The target was a BON domain-containing protein from Micromonospora siamensis, possibly a single domain of it: MVMFWPFPDDHTWGGAAGVPDLGDDDARIATAVARLLATHAATRRQRLTVSAQNRVVILTGAVSDPHARRIAGTLAWQAPGVADVCNALRLPTPRQRA

The starting binder was a 123-residue nanobody: QVQLQESGGGLVQAGGSLRLSCTTSGLTSSIIVMSWFRQAPGEEREFVGAIYRRVGLTDYADSVKGRFTISRDNAKNTFYLQMNSLKTEDTAVYYCAAISSDGVNLGDPYDYWGQGTQVTVSS

Predicted complex (target, then binder):
Amino acid sequence: MVMFWPFPDDHTWGGAAGVPDLGDDDARIATAVARLLATHAATRRQRLTVSAQNRVVILTGAVSDPHARRIAGTLAWQAPGVADVCNALRLPTPRQRA
Amino acid sequence: QVQLQESGGGLVQAGGSLRLSCTTSGLTSSIIVMSWFRQAPGEEREFVGAIYRRVGLTDYADSVKGRFTISRDNAKNTFYLQMNSLKTEDTAVYYCAAISSDGVNLGDPYDYWGQGTQVTVSS
Repeated sequence: MVMFWPFPDDHTWGGAAGVPDLGDDDARIATAVARLLATHAATRRQRLTVSAQNRVVILTGAVSDPHARRIAGTLAWQAPGVADVCNALRLPTPRQRA
Repeated sequence: QVQLQESGGGLVQAGGSLRLSCTTSGLTSSIIVMSWFRQAPGEEREFVGAIYRRVGLTDYADSVKGRFTISRDNAKNTFYLQMNSLKTEDTAVYYCAAISSDGVNLGDPYDYWGQGTQVTVSS
């Protein structure tokens, strides 16, 4: 984010040379993760929410079992440009909630 | 752009084995998933299995688990489907398909498809 000086004029944003795509990177990452989650048997029928902020993928919602949670996290790491994954998916308990 | 070409199809007796190949070319670094599908006459296209870019992650349809194995050779830009213990119900045209990291379609995540190779399993 922050920029350094002095720059000869390649960009007024010099040190932020990749910045114009940062918001697009998060959208691209979230889209790729959503598409990946649609492919695997453990995740494609789960109701998950995917978002990305500052290249951190955030997975929320409930999944049916620990295997589905683990696979969802592994799939999120498949998307190029991911800096970290926050796997906040919850598992059902014996007092199952929807 | 990515191009996919299947090969290795043919006629095989039930109980036999066959290995299909899917050769990739073009901008292959964007591929994050390679999958195999099959379609028998008069039926919808069916997922067979997938291999993901990260090591160790695969997924298979229940009908082929334990009999089919997907693998890759990155040096040759080639993915394989090893089919063992073949049954007559495995008869179909087999397609390879790829998901690109740059694709945007949420309804159909597979951006590239091969033209298919026929596998016929006789009893």

The site was largely helical. One stretch of the target supplied R35, L36 and T39, followed by loop residues H40 and A41; another supplied I71, T74, L75, W77 and Q78, followed by loop residue P80. The nanobody began with CDR1 against L36 and P80, CDR2 spanning both stretches, and much of CDR3 gathered around R35. Numbering is sequential along each chain and follows no antibody scheme.

Every structure, and every gain, loss or neutral result, was a computational estimate rather than a measurement. Each trial was built on, and compared with, the best design up to that point, called the working design.

## Trial 1: S100V and N105D

For the CDR3 mutations S100V and N105D, the predicted verdict was an improved binder. Both positions hydrogen-bonded to target R35 through their backbones, before and after, so the contacts did not explain the gain. An aspartate may suit the neighborhood of a positive arginine, but neither mutation was tested alone. Both entered the working design.

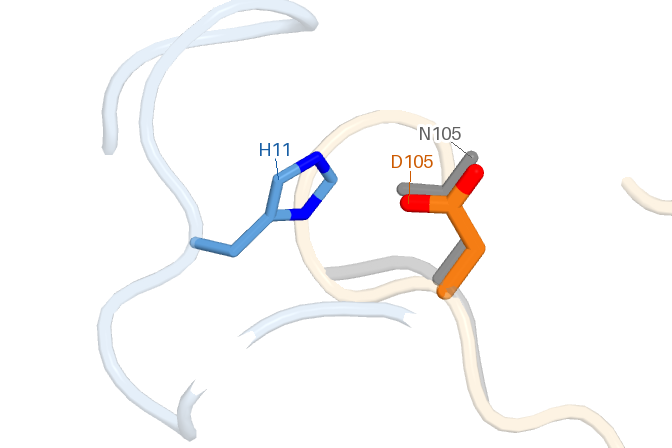
N105D near target H11, with the old binder laid onto the new pose; in close-ups the old side chain is gray, the new one orange and target residues blue. Throughout, dashed lines are the polar contacts of just the one model drawn; the text counts only contacts that most of the models share.

## Trial 2: V33G

The CDR1 mutation V33G seemed to help predicted binding. The valine had only grazed target L36, and the glycine made no lasting contact. Elsewhere, binder L57, I99 and Y110 gained packing against target T74, L36 and T39, respectively, while binder Y52 lost its packing against T39 and its hydrogen bond to the H40 backbone. Removing a branched side chain may have let the surrounding loops settle more closely. The mutation was kept.

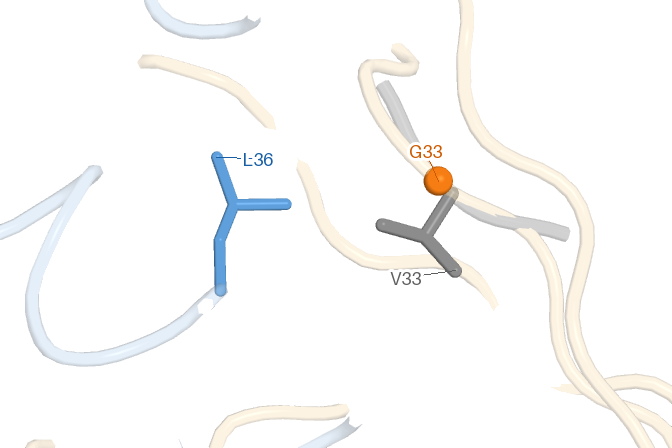
V33G beside target L36.

## Trial 3: Y52H and D105I

With Y52H in CDR2 and D105I in CDR3, the modelled interaction suffered severely. Binder Y52 had rested against target L36, H40, L75 and Q78 and hydrogen-bonded to T39, while the D105 backbone had bonded to target R35. The variant could not be placed reliably. The smaller, more polar histidine probably could not bridge both stretches as tyrosine did, although D105I may have contributed. Neither was retained.

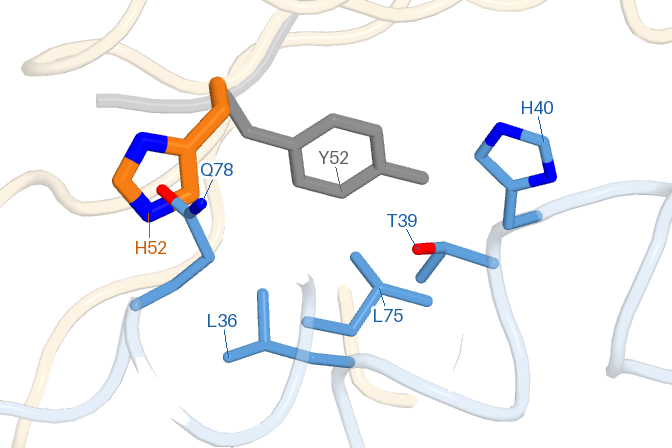
Y52H with target L36, T39, H40, L75 and Q78, the variant laid onto the earlier design's pose.

## Trial 4: I31V and G103D

The computed effect of I31V in CDR1 and G103D in CDR3 was strongly unfavorable. Position 31 had no persistent contact in either form. G103 had brushed target T31 and R35, whereas the aspartate brushed only T31. Binder R53 lost a hydrogen bond to the target Q78 backbone, and Y52 regained its bond to the target H40 backbone. These modest shifts did not account for so large a loss, and the pair was dropped.

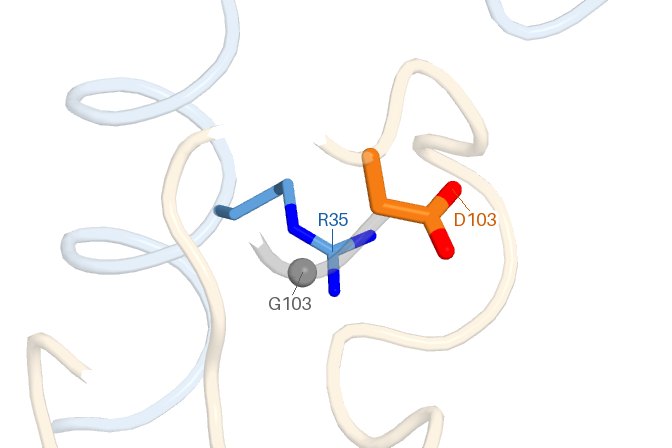
G103D beside target R35.

## Trial 5: D105Y and P109G

The CDR3 variant carrying D105Y and P109G was predicted to be a greatly impaired binder. Both original residues had made backbone hydrogen bonds to target R35, and the proline had also lain against R35 and T39. No dependable arrangement emerged for the variant. Exchanging rigid proline for flexible glycine may have loosened the loop, or the bulky tyrosine may have fitted poorly. The working design stood.

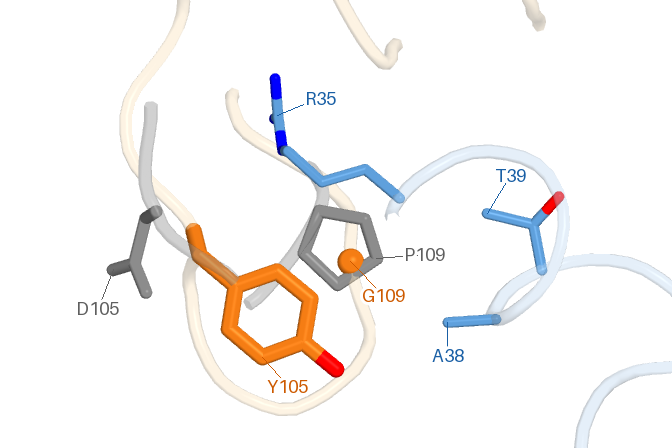
P109G and D105Y with target R35, A38 and T39.

## Trial 6: R53L and I99V

Together, R53L in CDR2 and I99V in CDR3 appeared to help binding in the prediction. Leucine kept the backbone hydrogen bond from position 53 to target Q78 but gave up the arginine's bond to the Q78 backbone. Binder R54 now bonded to that backbone, and new hydrogen bonds joined the I32 backbone to Q78 and Y52 to the target T39 backbone.

I99 had packed against target L36 and T39, whereas the shorter valine only skimmed these and R35. Binder L57 and D59 lost packing against target T74 and A41, respectively, and T58 lost its backbone bond to target H40. The rearranged hydrogen bonds may have outweighed these losses, though neither mutation could be credited alone. Both were carried forward.

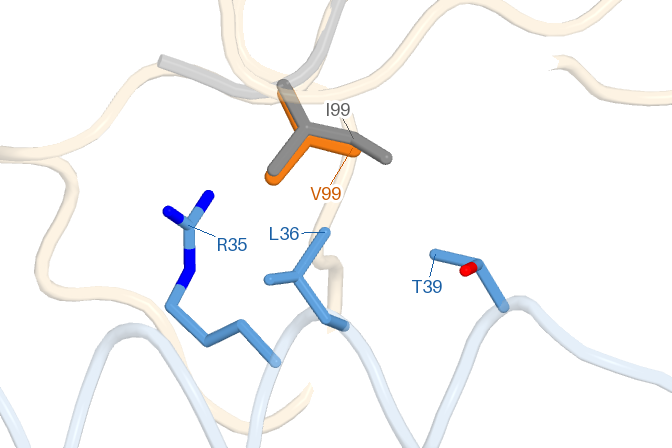
I99V with target R35, L36 and T39.

## Trial 7: P109S

The modelled interaction was essentially unaffected by P109S in CDR3. Serine preserved the backbone bond and packing with target R35, lost the packing against T39, and added a hydrogen bond to the R35 backbone. Binder V99 gained packing against target L36, while R54 lost its bond to the target Q78 backbone. The exchanges apparently balanced, so the proline ring was not indispensable, but the working design kept it.

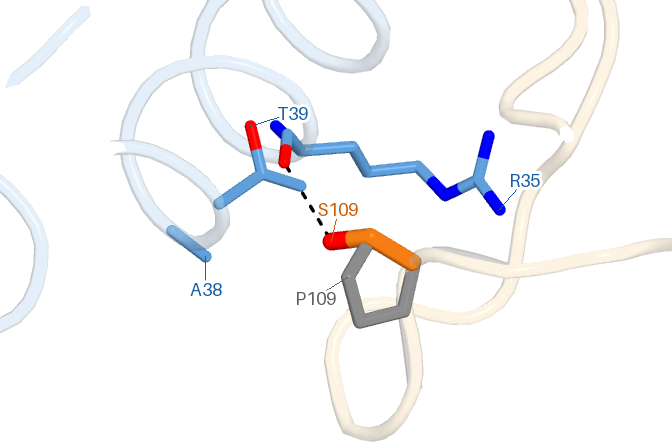
P109S with target R35, A38 and T39.

## Trial 8: I32D and V104T

I32D in CDR1 and V104T in CDR3 had a highly unfavorable effect on predicted binding. I32 had nestled against target L36, Q78 and P80, with a backbone bond to Q78, while V104 had only lightly met T31 and R35. The variant's placement was uncertain. A charge introduced against a largely nonpolar patch was the likelier cause, although the mutations were not separated. Both were discarded.

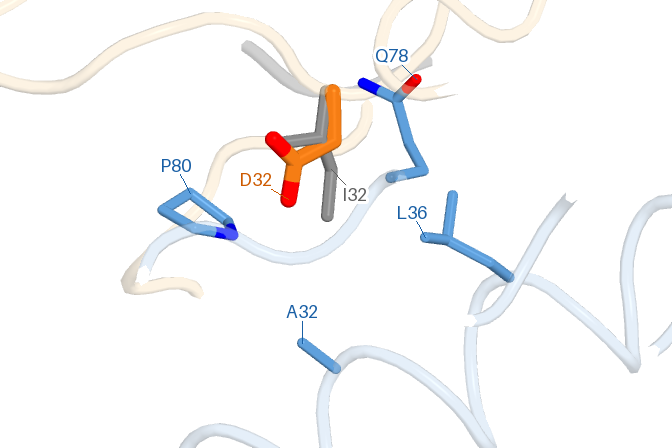
I32D with target A32, L36, Q78 and P80, the variant laid onto the earlier design's pose.

## Trial 9: Y52M and V104K

For Y52M in CDR2 and V104K in CDR3, the computed verdict was a much poorer binder. Methionine still reached target L75 and Q78 but lost the tyrosine's packing against L36, T39 and H40 and its hydrogen bonding to T39. Binder L53 lost its bond to Q78 and V55 its packing against target T74 and W77, although G103 gained a backbone bond to target R35. Lysine at 104 remained as peripheral as valine, suggesting that the missing ring and hydroxyl mattered more. Neither mutation was kept.

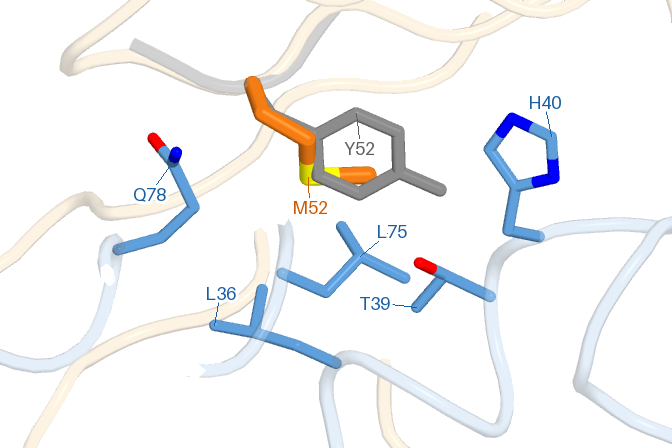
Y52M with target L36, T39, H40, L75 and Q78.

## Trial 10: P109L and D111P

The CDR3 pair P109L and D111P seemed to hurt predicted binding badly. Leucine packed against target R35, A38 and T39 but lacked the backbone bond that P109 had made to R35. Proline at 111 abolished the salt bridge to R35 and offered no stable contact in return. Binder D108 gained a backbone bond to R35, while L53 lost its bond to target Q78. Nonpolar packing was plausibly a poor substitute for pairing the arginine's charge. The pair was rejected.

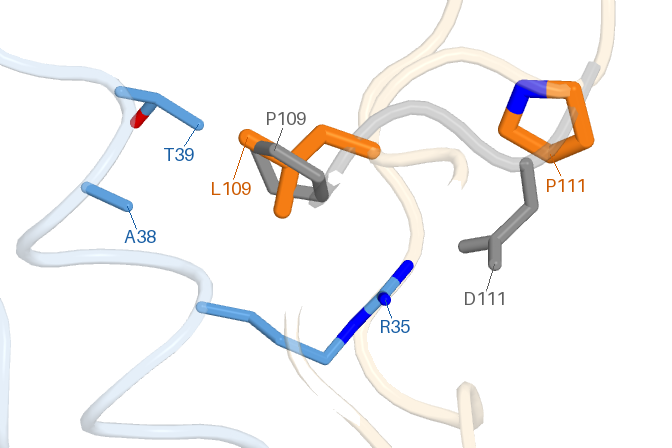
P109L and D111P with target R35, A38 and T39.

## Trial 11: M34V and D108N

With M34V in CDR1 and D108N in CDR3, the predicted interaction was about the same. Position 34 made no sustained contact in either form, and position 108 stayed at the fringe of target R35. Binder I32, L53 and R54 lost hydrogen bonds to target Q78, while R54 gained a bond to the W77 backbone. Some reshuffling around Q78 thus appeared tolerable. The working design was unchanged.

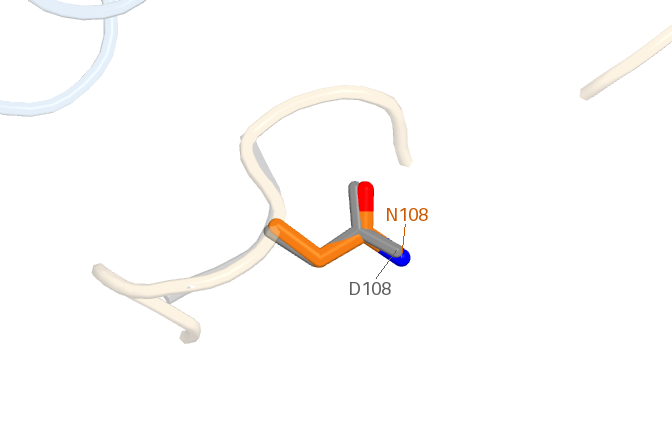
D108N, with no target residue close enough to be drawn.

## Trial 12: V104I and Y110D

The modelled effect of V104I and Y110D, both in CDR3, was sharply unfavorable. Y110 had leaned on target T39, and V104 had grazed T31 and R35. Neither replacement held a contact, and the nanobody adopted a different pose. Trading an aromatic surface for a short, charged side chain may have removed a support for the loop. Neither mutation was adopted.

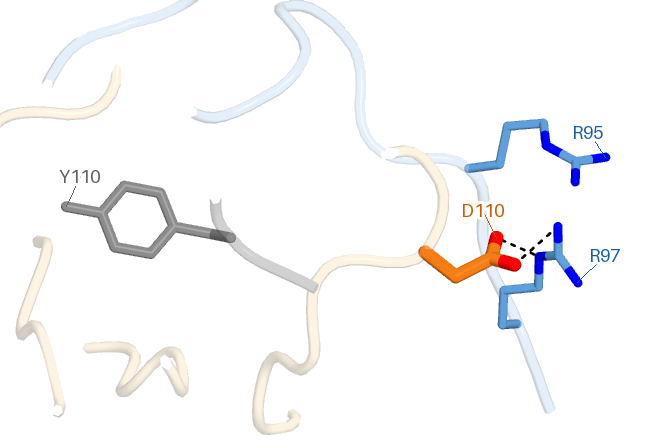
Y110D with target R95 and R97, the old binder laid onto the new pose.

## Trial 13: S101N and L106N

The CDR3 variant with S101N and L106N was predicted to be a roughly equivalent binder. N101 kept the serine's packing against target P80 and added packing and a hydrogen bond with R28, whereas N106 gave up the leucine's contact with R35. Binder V99 now packed against R35, and a backbone bond to it passed from D105 to V104. Binder L57 regained target T74, while Y52 and L53 lost hydrogen bonds to the target T39 backbone and Q78, respectively. Gains may have offset losses, and the pair was not kept.

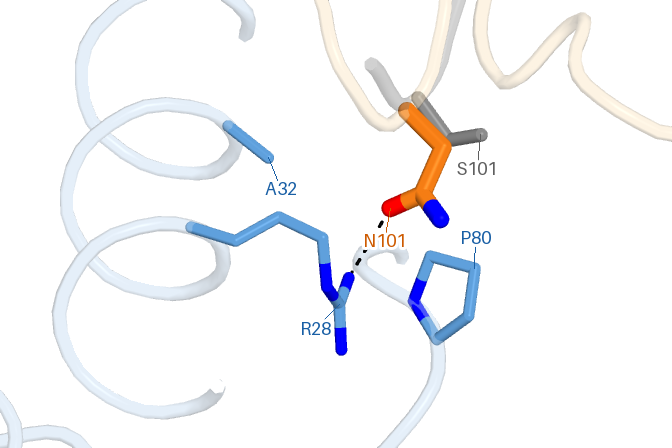
S101N with target R28, A32 and P80.

## Trial 14: S101H and L106D

At the same positions, S101H and L106D appeared to weaken computed binding greatly. Histidine left target P80 and only brushed W77; aspartate left R35 and only brushed R70. The pose shifted, and CDR2 lost hydrogen bonds to target T39 and Q78. Since the preceding variant had tolerated losing leucine, the bulk of histidine, the new charge or the lack of a compensating R28 contact may have been responsible. Both mutations were set aside.

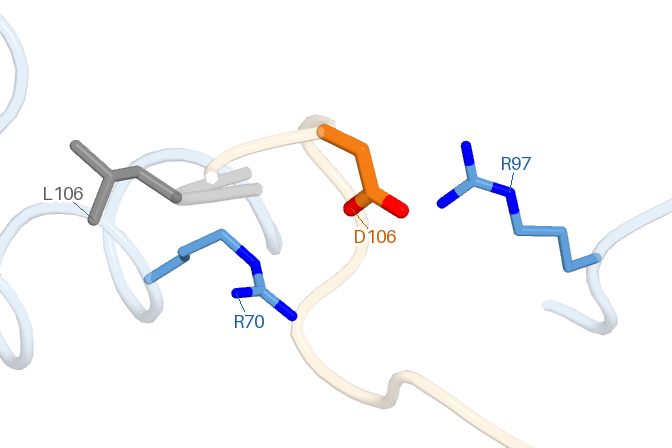
L106D with target R70 and R97, the old binder laid onto the new pose.

## Trial 15: V104F

The predicted interaction was little affected by V104F in CDR3. Phenylalanine, like valine, made only glancing contact with target T31 and R35. The larger ring apparently found nothing further to pack against at this edge of the interface, and valine stayed.

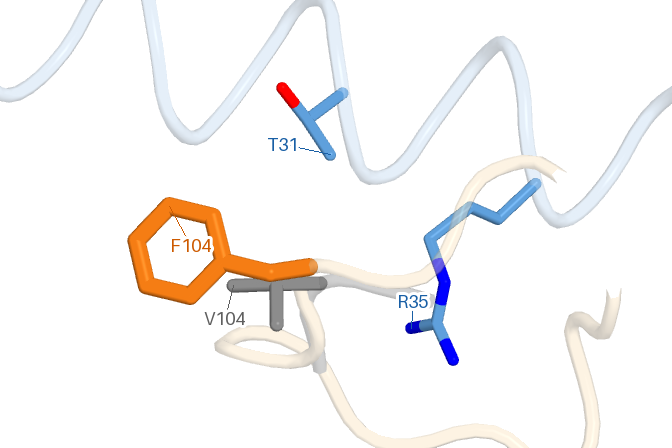
V104F with target T31 and R35.

## Trial 16: Y52N

The effect of Y52N in CDR2 on binding was predicted to be very unfavorable. Tyrosine had packed against target L36, T39, H40, L75 and Q78 and hydrogen-bonded to the side chain and backbone of T39. With asparagine, no trustworthy pose was found. This mutation isolated position 52 and suggested that a small polar group could not replace the ring's reach and surface. Tyrosine was retained.

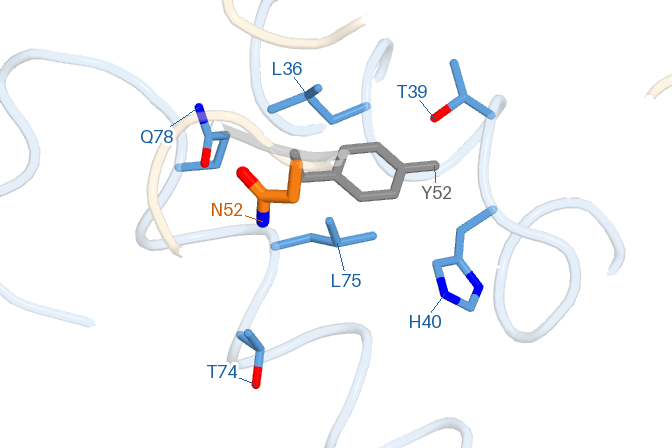
Y52N with target L36, T39, H40, T74, L75 and Q78, the variant laid onto the earlier design's pose.

## The final design

The best design came from trial 6 and carried V33G, R53L, I99V, S100V and N105D: QVQLQESGGGLVQAGGSLRLSCTTSGLTSSIIGMSWFRQAPGEEREFVGAIYLRVGLTDYADSVKGRFTISRDNAKNTFYLQMNSLKTEDTAVYYCAAVVSDGVDLGDPYDYWGQGTQVTVSS

It was predicted to be a far better binder than the starting nanobody, and its interface was modelled with confidence.

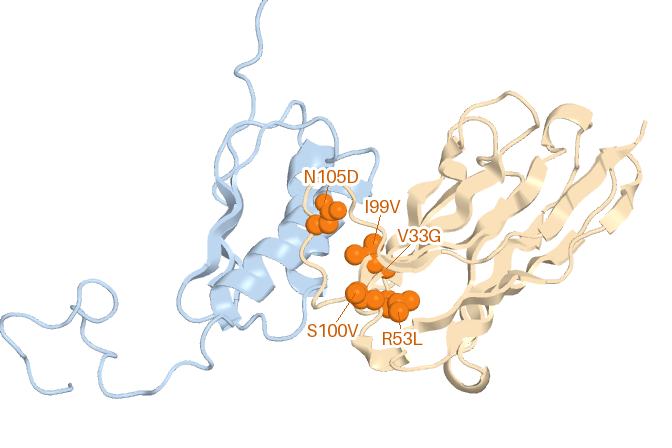
The whole final complex, with the target pale blue, the binder pale orange and the side chains that differ from the start as orange spheres.

The predictions favored a tyrosine at binder position 52, bridging both helical stretches and hydrogen-bonding to target T39. Around it they favored nonpolar or aromatic packing: I32 against target L36 and P80, V55 against T74 and W77, L57 against H40, I71 and L75, and Y110 against T39. Target Q78 was held largely by backbone hydrogen bonds from CDR1 and CDR2. Target R35 was surrounded by the backbones of binder residues 100, 105 and 109, the side chain of L106 and a salt bridge from acidic D111.

Glycine was preferred to valine at binder position 33, while serine at 109 and phenylalanine at 104 were tolerated. The clearest change to avoid was replacing Y52. On the less direct evidence of paired mutations, the predictions also disfavored aspartate at 32, 103, 106 or 110, bulky nonpolar or aromatic side chains at 105, glycine at 109, and loss of the acid at 111.